# An antibody Fv against a bacterial SinR family protein

Our target is a bacterial SinR family protein, or possibly one domain of it: MRVYSVNYDLNRPGQNYAGLISELENSPNWWHFLKSSWLIATFETPEQLWDRISPHIDKSDTVLIIEVVNRSAGWMSQEAWDWINVNVRRAA

Our starting Fv, with heavy (H:) and light (L:) chains each numbered sequentially: VH: QVQLQQSGSELVRPGASVKLSCKASGYTSTHFILHWVKQRPGQGLEWIGTIYSHSGAGYYDEKFKNKATLTVDTSSSTAFMQLSSLTSEDSAVYFCTRLYYDREYKIRRLYWGQGTLVTVSA VL: QAVVTQESALTTSPGETVTLTCRSSTGAITKFNIVNWVQEKPDHFFTGLIGDTSKRVPGVPARFSGSLIGHKAALTITGAQTEDESVYFCALLYMGAIVFGGGTKLTVL

A model of the two together, with the target as the first chain:
Amino acid sequence: MRVYSVNYDLNRPGQNYAGLISELENSPNWWHFLKSSWLIATFETPEQLWDRISPHIDKSDTVLIIEVVNRSAGWMSQEAWDWINVNVRRAA
Amino acid sequence: QVQLQQSGSELVRPGASVKLSCKASGYTSTHFILHWVKQRPGQGLEWIGTIYSHSGAGYYDEKFKNKATLTVDTSSSTAFMQLSSLTSEDSAVYFCTRLYYDREYKIRRLYWGQGTLVTVSA
Amino acid sequence: QAVVTQESALTTSPGETVTLTCRSSTGAITKFNIVNWVQEKPDHFFTGLIGDTSKRVPGVPARFSGSLIGHKAALTITGAQTEDESVYFCALLYMGAIVFGGGTKLTVL
């Protein structure tokens, strides 16, 4: 099981990004802490995850999928930190 | 609503193979992650494996990796499980189930197919 | 190997409150684990009761609730009824698999 941060800048306000949201929510586990960033837990490779979300994105958008481990800092709700601590593998 | 419709009961002979189906429909049926589960009479539930519809990749419990083969037909939103070299121990009810986030009620829950009875009879 | 453990059997009476528990060998169960409680109806029919560890599935009677007790998930039936006599399974989503408990046979006498 890997955890990815999925990060995006979507350049068409009001456009139909419902498909992107639906595909991210169709993951085995996920958490959406930030407006433009998701944590996705899945057995998929970054390429497989990309293949199911990219139909909902166009060339004006910017998207990054990057595998993460729990070596983190920031200012977030306790709920967000608790999800990370339960679901994201600590850095070795 | 997410719905899982399974194929009908099977009566098969030892040594044969059977192919069960599970048709996914509802809000996000084009891409789905589906689990297969076995229940023998008086027994608990056993996870067999999981199929990812978009890639066709299957992941199996060690006990079932030489028994079950998971496939998918994305055009029909239908997942399949083939059970090979059937024995009496394969006589069970087989379920497909899917974890799905219902945005209306904000709940991640398992949705269950109705089950398919497989009877292996000499 | 992840193991989920439940009481094998519990007995209660109509009107009593009963709590079934679910423990994981992988660590404490928290509100961020995905735990489902399912009921086995006659003829191998499964119906969901609780999703996301604590959220009642729409249409499930209000007497059913999911919670955390210490490091365990719990299913509580407040005011048990005779039709609640059945087998209840805890299902933990772990590492992309479903890890089922052995089921708790609830008897209502």

Every structure and binding effect here comes from computation rather than experiment.

## Around target Pro28 and Trp83

We begin with H:Ile33 to Leu and H:Arg108 to Phe, and the mutant ranks far worse than the starting design. Originally, H:Ile33 rests on the target's Ser27 and Pro28 (residues without a prefix are always the target's), while H:Arg108 hydrogen-bonds to Asn29. Phenylalanine cannot make that bond, but the mutant has no reliable placement, so we cannot tell which substitution matters.

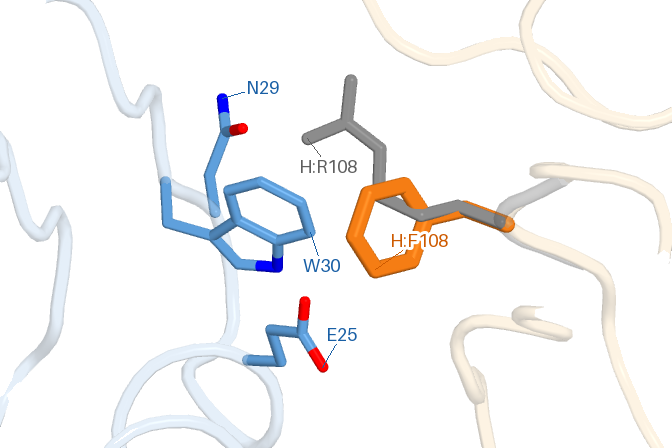
H:Arg108 to Phe, overlaid on the earlier pose near Glu25, Asn29 and Trp30, with the old side chain gray, the new orange and the target blue. Only one of the repeated predictions is pictured each time, with dashes for its possible hydrogen bonds; the text follows the consensus of the predictions, so the two can differ.

H:Tyr52 to Asn with L:Phe32 to Tyr also scores far below the start. H:Tyr52 ordinarily lies against Pro28 and Glu44 and hydrogen-bonds to the Phe43 backbone, and L:Phe32 meets Trp31, Glu79, Asp82 and Trp83. Again the model settles on no convincing arrangement, so the new contacts are unknown.

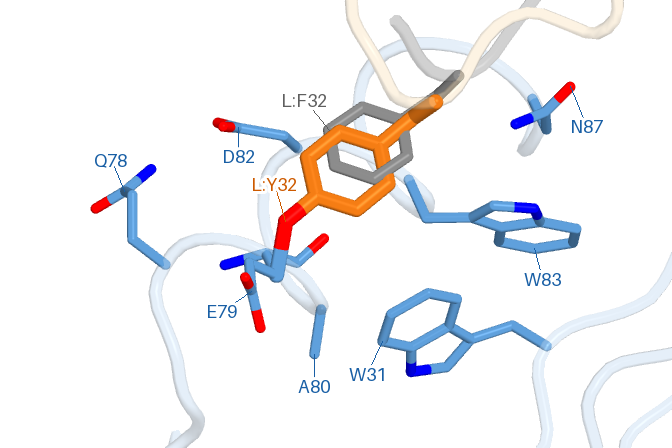
L:Phe32 to Tyr, among Trp31, Glu79, Asp82 and Trp83.

Now take L:Phe32 to Ile with L:Met95 to Asn. This mutant is a better predicted binder and becomes our working design. The isoleucine lets go of Trp31, keeps Glu79, Asp82 and Trp83, and reaches Val86, a natural partner for a branched hydrocarbon. L:Asn95 only grazes Met1, where methionine packed, so I suspect the isoleucine helps, though the pair isn't separated.

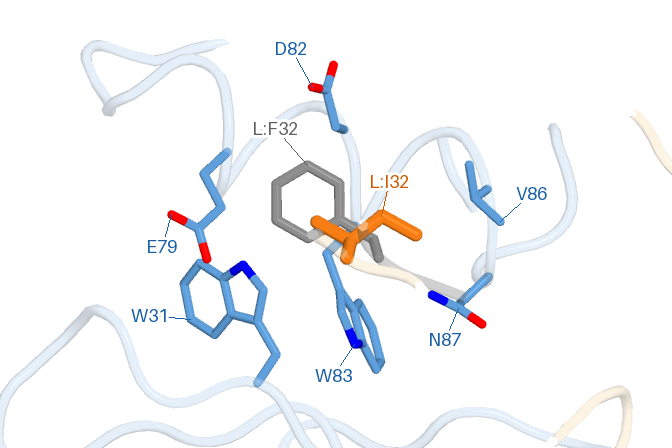
L:Phe32 to Ile, beside Glu79, Asp82, Trp83 and Val86.

Combining H:Leu99 to Ser, H:Tyr100 to Arg and L:Ile32 to Ser is predicted to impair binding. The heavy-chain positions lose their faint contacts with Pro28 and Asn26. L:Ser32 hydrogen-bonds to the Trp83 backbone and still touches Val86, but drops Glu79 and Asp82. Perhaps it covers too little of this surface.

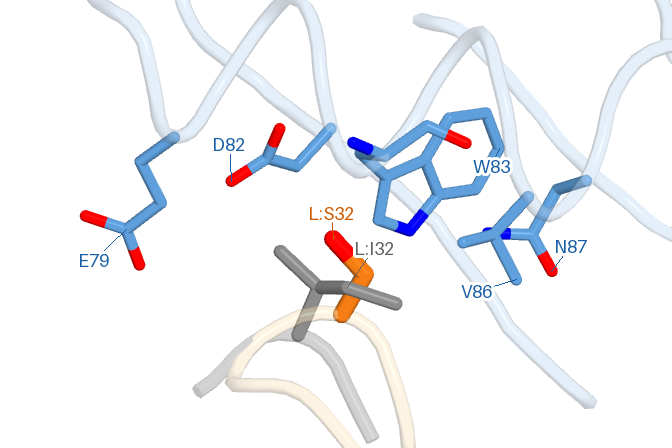
L:Ile32 to Ser, near Asp82, Trp83 and Val86.

## The surface around target Phe43

With H:Tyr52 to Glu and L:Leu93 to Glu, the mutant ranks better, and we carry both forward. H:Glu52 gives up Pro28, keeps the packing and backbone bond at Phe43, and adds a hydrogen bond to Thr42. L:Glu93 brushes Met1 and Asn29, where leucine had no lasting contact. Notice that H:Glu52 sits near the like-charged Glu44; the new polar contacts may outweigh that repulsion.

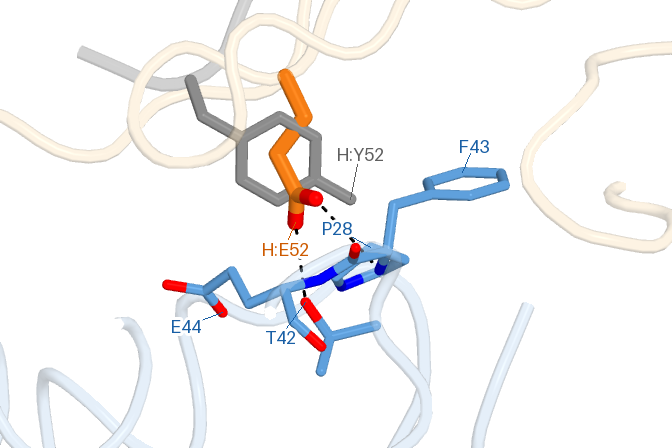
H:Tyr52 to Glu, beside Thr42, Phe43 and Glu44.

Next come H:Ile33 to Phe, H:Tyr105 to Asp and L:Thr53 to Ala. Together they score above the working design and replace it. Where isoleucine touched Ser27 and Pro28, the ring spreads across Asn26, Pro28, Phe43, Glu44 and Arg52, and nearby H:His31 gains a hydrogen bond to Glu23. The other two positions have no steady contact before or after, which makes the ring the likeliest cause.

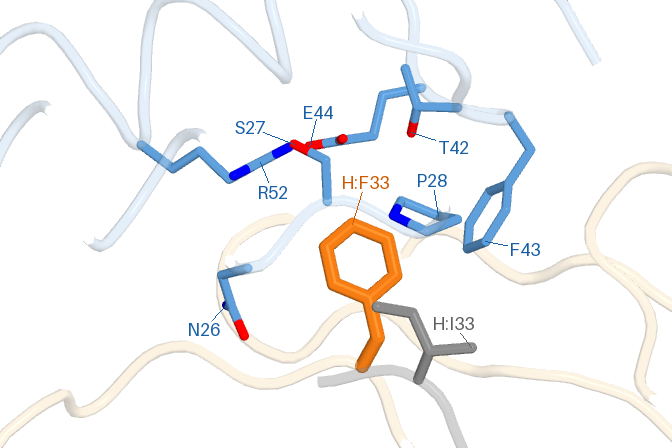
H:Ile33 to Phe, among Asn26, Pro28, Phe43, Glu44 and Arg52.

H:Phe33 to Leu with L:Asn95 to Glu gives a poorer predicted binder. Leucine holds only Pro28 and Phe43, and H:His31 loses Glu23. L:Glu95 merely skims Met1, which the asparagine packs against in the working design. Leucine may simply lack the breadth of a flat ring.

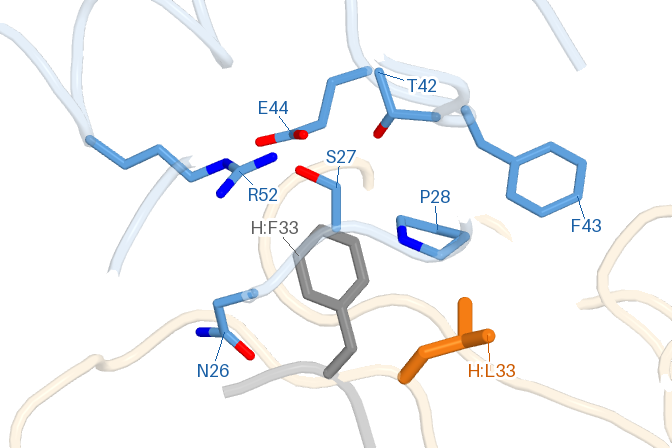
H:Phe33 to Leu, near Pro28, Phe43 and Arg52.

## The light chain near target Met1

What about L:Glu93 to His with L:Gly96 to Phe? The mutant ranks worse. Glycine hardly reaches Met1, whereas the new ring lies against Met1, Pro28, Thr42 and Phe43. But histidine loses the hydrogen bond that L:Glu93 now makes to Asn29, H:Phe33 leaves Asn26, and H:His31 leaves Glu23. The added packing apparently fails to compensate.

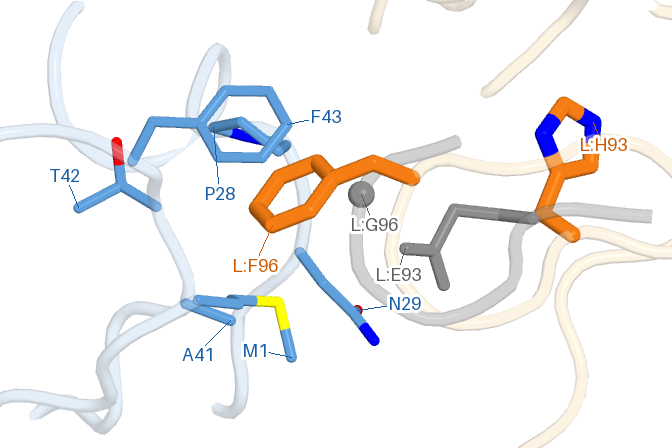
L:Gly96 to Phe and L:Glu93 to His, near Met1, Pro28, Asn29 and Phe43.

Pairing H:Ile51 to Leu with L:Gly96 to Leu likewise scores below the working design. H:Leu51 loses a marginal contact with Phe43. L:Leu96 fills space against Met1, Pro28, Ala41, Thr42 and Phe43, while H:Phe33 comes away from Asn26, Phe43 and Arg52. Both larger residues at L:96 thus coincide with losses at H:Phe33, which suggests crowding.

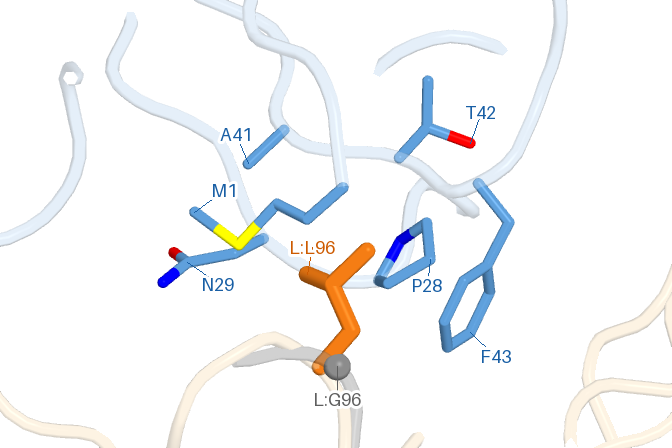
L:Gly96 to Leu, against Met1, Pro28, Ala41, Thr42 and Phe43.

L:Ile34 to Leu and L:Asn95 to Tyr are together predicted to impair binding. Leucine loosens the packing on Asn29, and tyrosine trades Met1 for a hydrogen bond to the Val86 backbone. L:Ile32 also loses Trp31, which it touches in the working design. The new bond may not repay the looser fit.

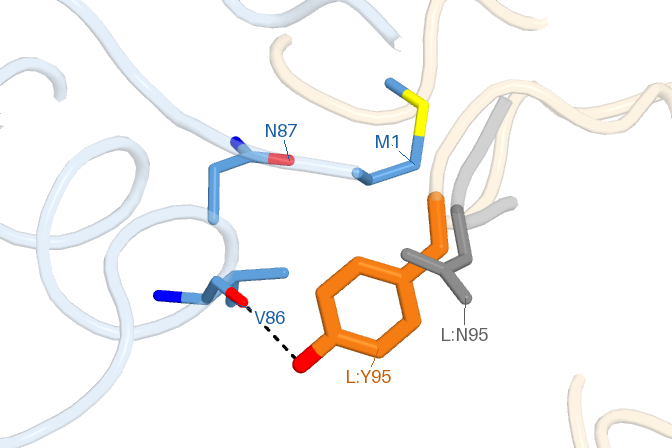
L:Asn95 to Tyr, with Met1, Val86 and Asn87.

## The heavy chain around target Asn26

Here we have H:Phe33 to Leu, H:Arg98 to Asn and H:Tyr101 to Gly, a far poorer predicted binder. Leucine retains only Pro28. Asparagine, shorter than arginine, loses the hydrogen bond to Asn26, and glycine has no side chain to replace tyrosine on Glu25 and Trp30. The whole Fv shifts, plausibly because several supports go at once.

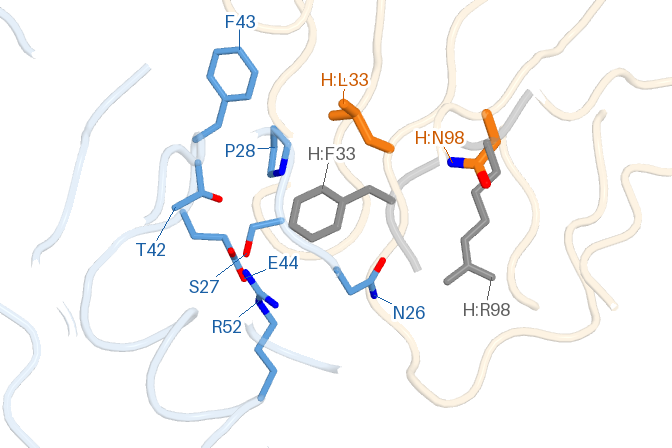
H:Phe33 to Leu and H:Arg98 to Asn, around Asn26, Pro28 and Phe43.

When H:Phe33 to Leu comes with H:Gly58 to Leu, the mutant ranks worse. H:Leu58 loses the glycine's slight touch on Phe43. H:Leu33 again holds just Pro28 and Phe43, and H:His31 trades Glu23 for Glu44. The same losses with different companion substitutions strengthen the case for the ring.

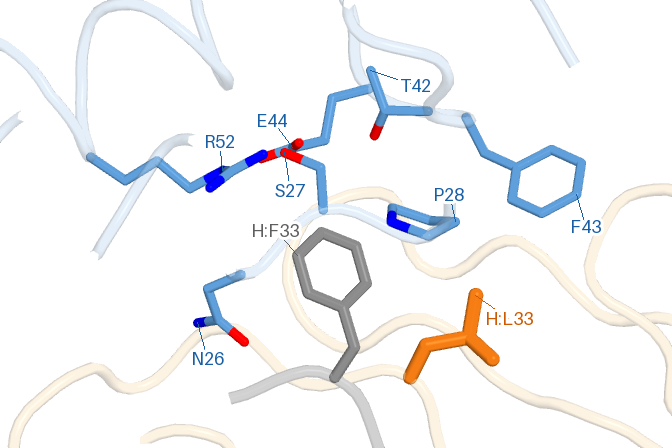
H:Phe33 to Leu, with Asn26, Pro28, Phe43 and Glu44.

## From target Val86 across to Trp30

L:Ile32 to Phe with L:Asn95 to Val scores far below the working design. The phenylalanine keeps Trp31, Glu79, Asp82 and Trp83 and gains a backbone hydrogen bond to Asn29, but misses Val86. Valine makes only glancing contact with Met1. Losing Val86 may matter, although these modest changes don't fully explain so large a drop.

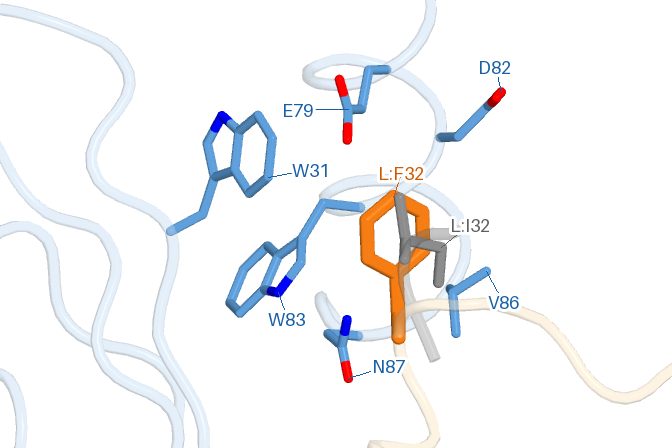
L:Ile32 to Phe, beside Trp31, Trp83 and Val86.

The combination of H:Thr50 to Phe, H:Ile51 to Asp and L:Glu93 to Asn is a poorer predicted binder. H:Phe50 adds Pro28 to the threonine's contact with Phe43, yet H:Phe33 loses Phe43, as though the rings compete. H:Asp51 no longer grazes Phe43, and the shorter L:Asn93 gives up the hydrogen bond to Asn29.

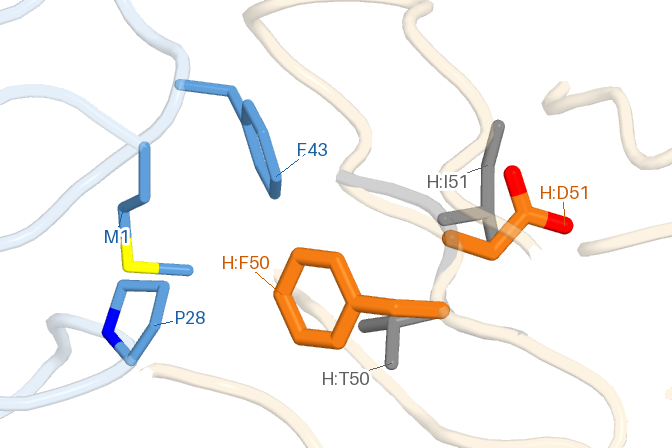
H:Thr50 to Phe and H:Ile51 to Asp near Met1, Pro28 and Phe43, with the old binder overlaid on the new pose.

H:Thr50 to Trp with L:Ile34 to Val ranks far worse. Tryptophan meets Phe43, as threonine does, but H:Phe33 and H:Glu52 both lose their packing there, and H:His54 leaves Arg52. The smaller valine scarcely reaches Asn29. Again, bulk at H:50 seems to displace its neighbors.

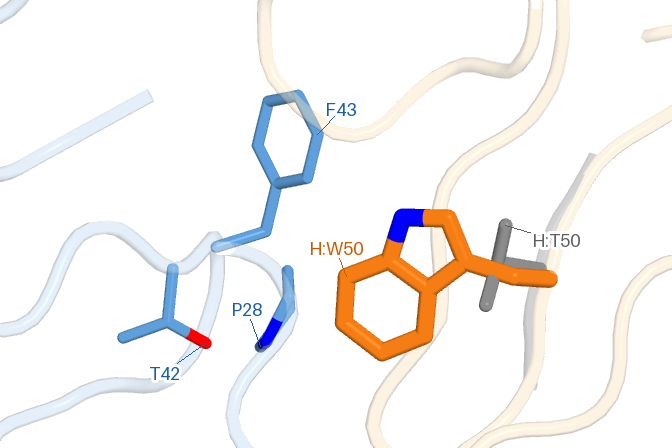
H:Thr50 to Trp, beside Pro28, Thr42 and Phe43.

Now consider H:Ser29 to Gly, H:Glu52 to Tyr and L:Ile32 to Phe, which are predicted to impair binding severely. Glycine loses a faint contact with Glu23, and L:Phe32 misses both Trp31 and Val86. Tyrosine removes the like-charge pairing with Glu44, reaches Pro28 and hydrogen-bonds to Thr42, but H:Phe33 loses Phe43, Glu44 and Arg52. This may be another case of competing rings.

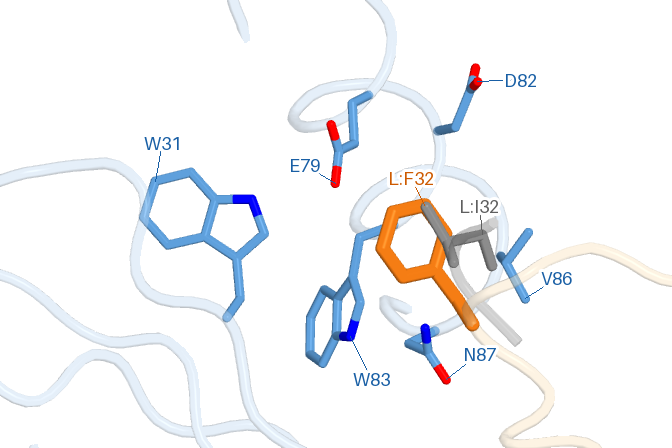
L:Ile32 to Phe, among Glu79, Asp82, Trp83 and Val86.

With H:Ser29 to Asp and H:Arg108 to Met, the mutant scores far below the working design. The serine lies just within reach of Glu23, and the arginine now rests on Trp30. No trustworthy complex emerges, so I can only speculate that adding negative charge and removing positive charge near Glu23 and Glu25 is unfavorable.

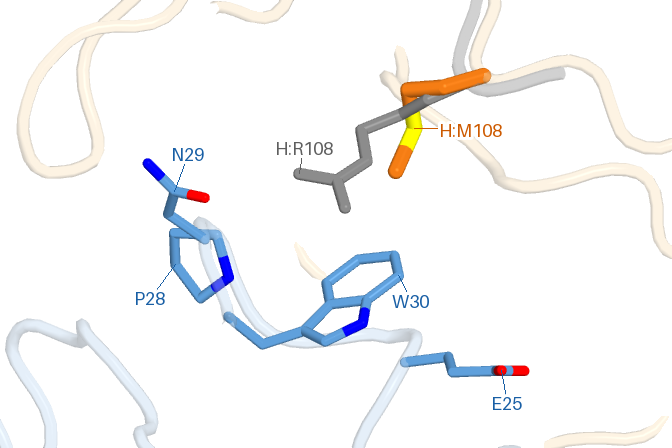
H:Arg108 to Met, overlaid on the earlier pose near Glu25, Asn29 and Trp30.

## What this target wants

The best design overall carries H:Phe33, H:Glu52, H:Asp105, L:Ile32, L:Ala53, L:Glu93 and L:Asn95. It ranks far better than the start, and its interface is modelled with confidence.

Here is its sequence: VH: QVQLQQSGSELVRPGASVKLSCKASGYTSTHFFLHWVKQRPGQGLEWIGTIESHSGAGYYDEKFKNKATLTVDTSSSTAFMQLSSLTSEDSAVYFCTRLYYDREDKIRRLYWGQGTLVTVSA VL: QAVVTQESALTTSPGETVTLTCRSSTGAITKINIVNWVQEKPDHFFTGLIGDASKRVPGVPARFSGSLIGHKAALTITGAQTEDESVYFCALEYNGAIVFGGGTKLTVL

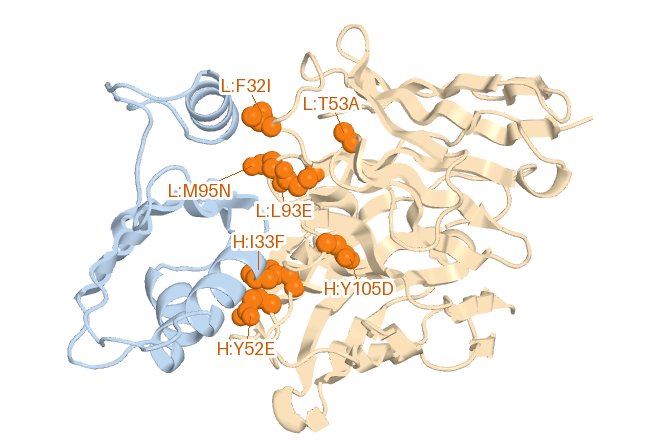
The final complex, with the target pale blue, the binder pale orange and side chains that differ from the start as orange spheres.

The predictions favor a broad aromatic ring at H:33, spanning Asn26, Pro28, Phe43, Glu44 and Arg52, with room left by threonine at H:50, glutamate at H:52 and glycine at L:96. At L:32 they favor a medium, branched hydrophobic side chain that reaches Val86 as well as Trp83. Around these sit H:His31 bonding to Glu23, H:Arg98 to Asn26 and L:Glu93 to Asn29, with a salt bridge from H:Arg103 to Glu25. H:Tyr101 and H:Arg108 cover Trp30, L:Ile34 rests on Asn29, and L:Asn95 on Met1.

The predictions argue against extra bulk around Phe43, leucine at H:33, a ring or serine at L:32, and replacing H:Arg108. Because every mutant combines substitutions, these preferences remain inferences. The recurring lesson is to judge a new contact together with what its neighbors lose.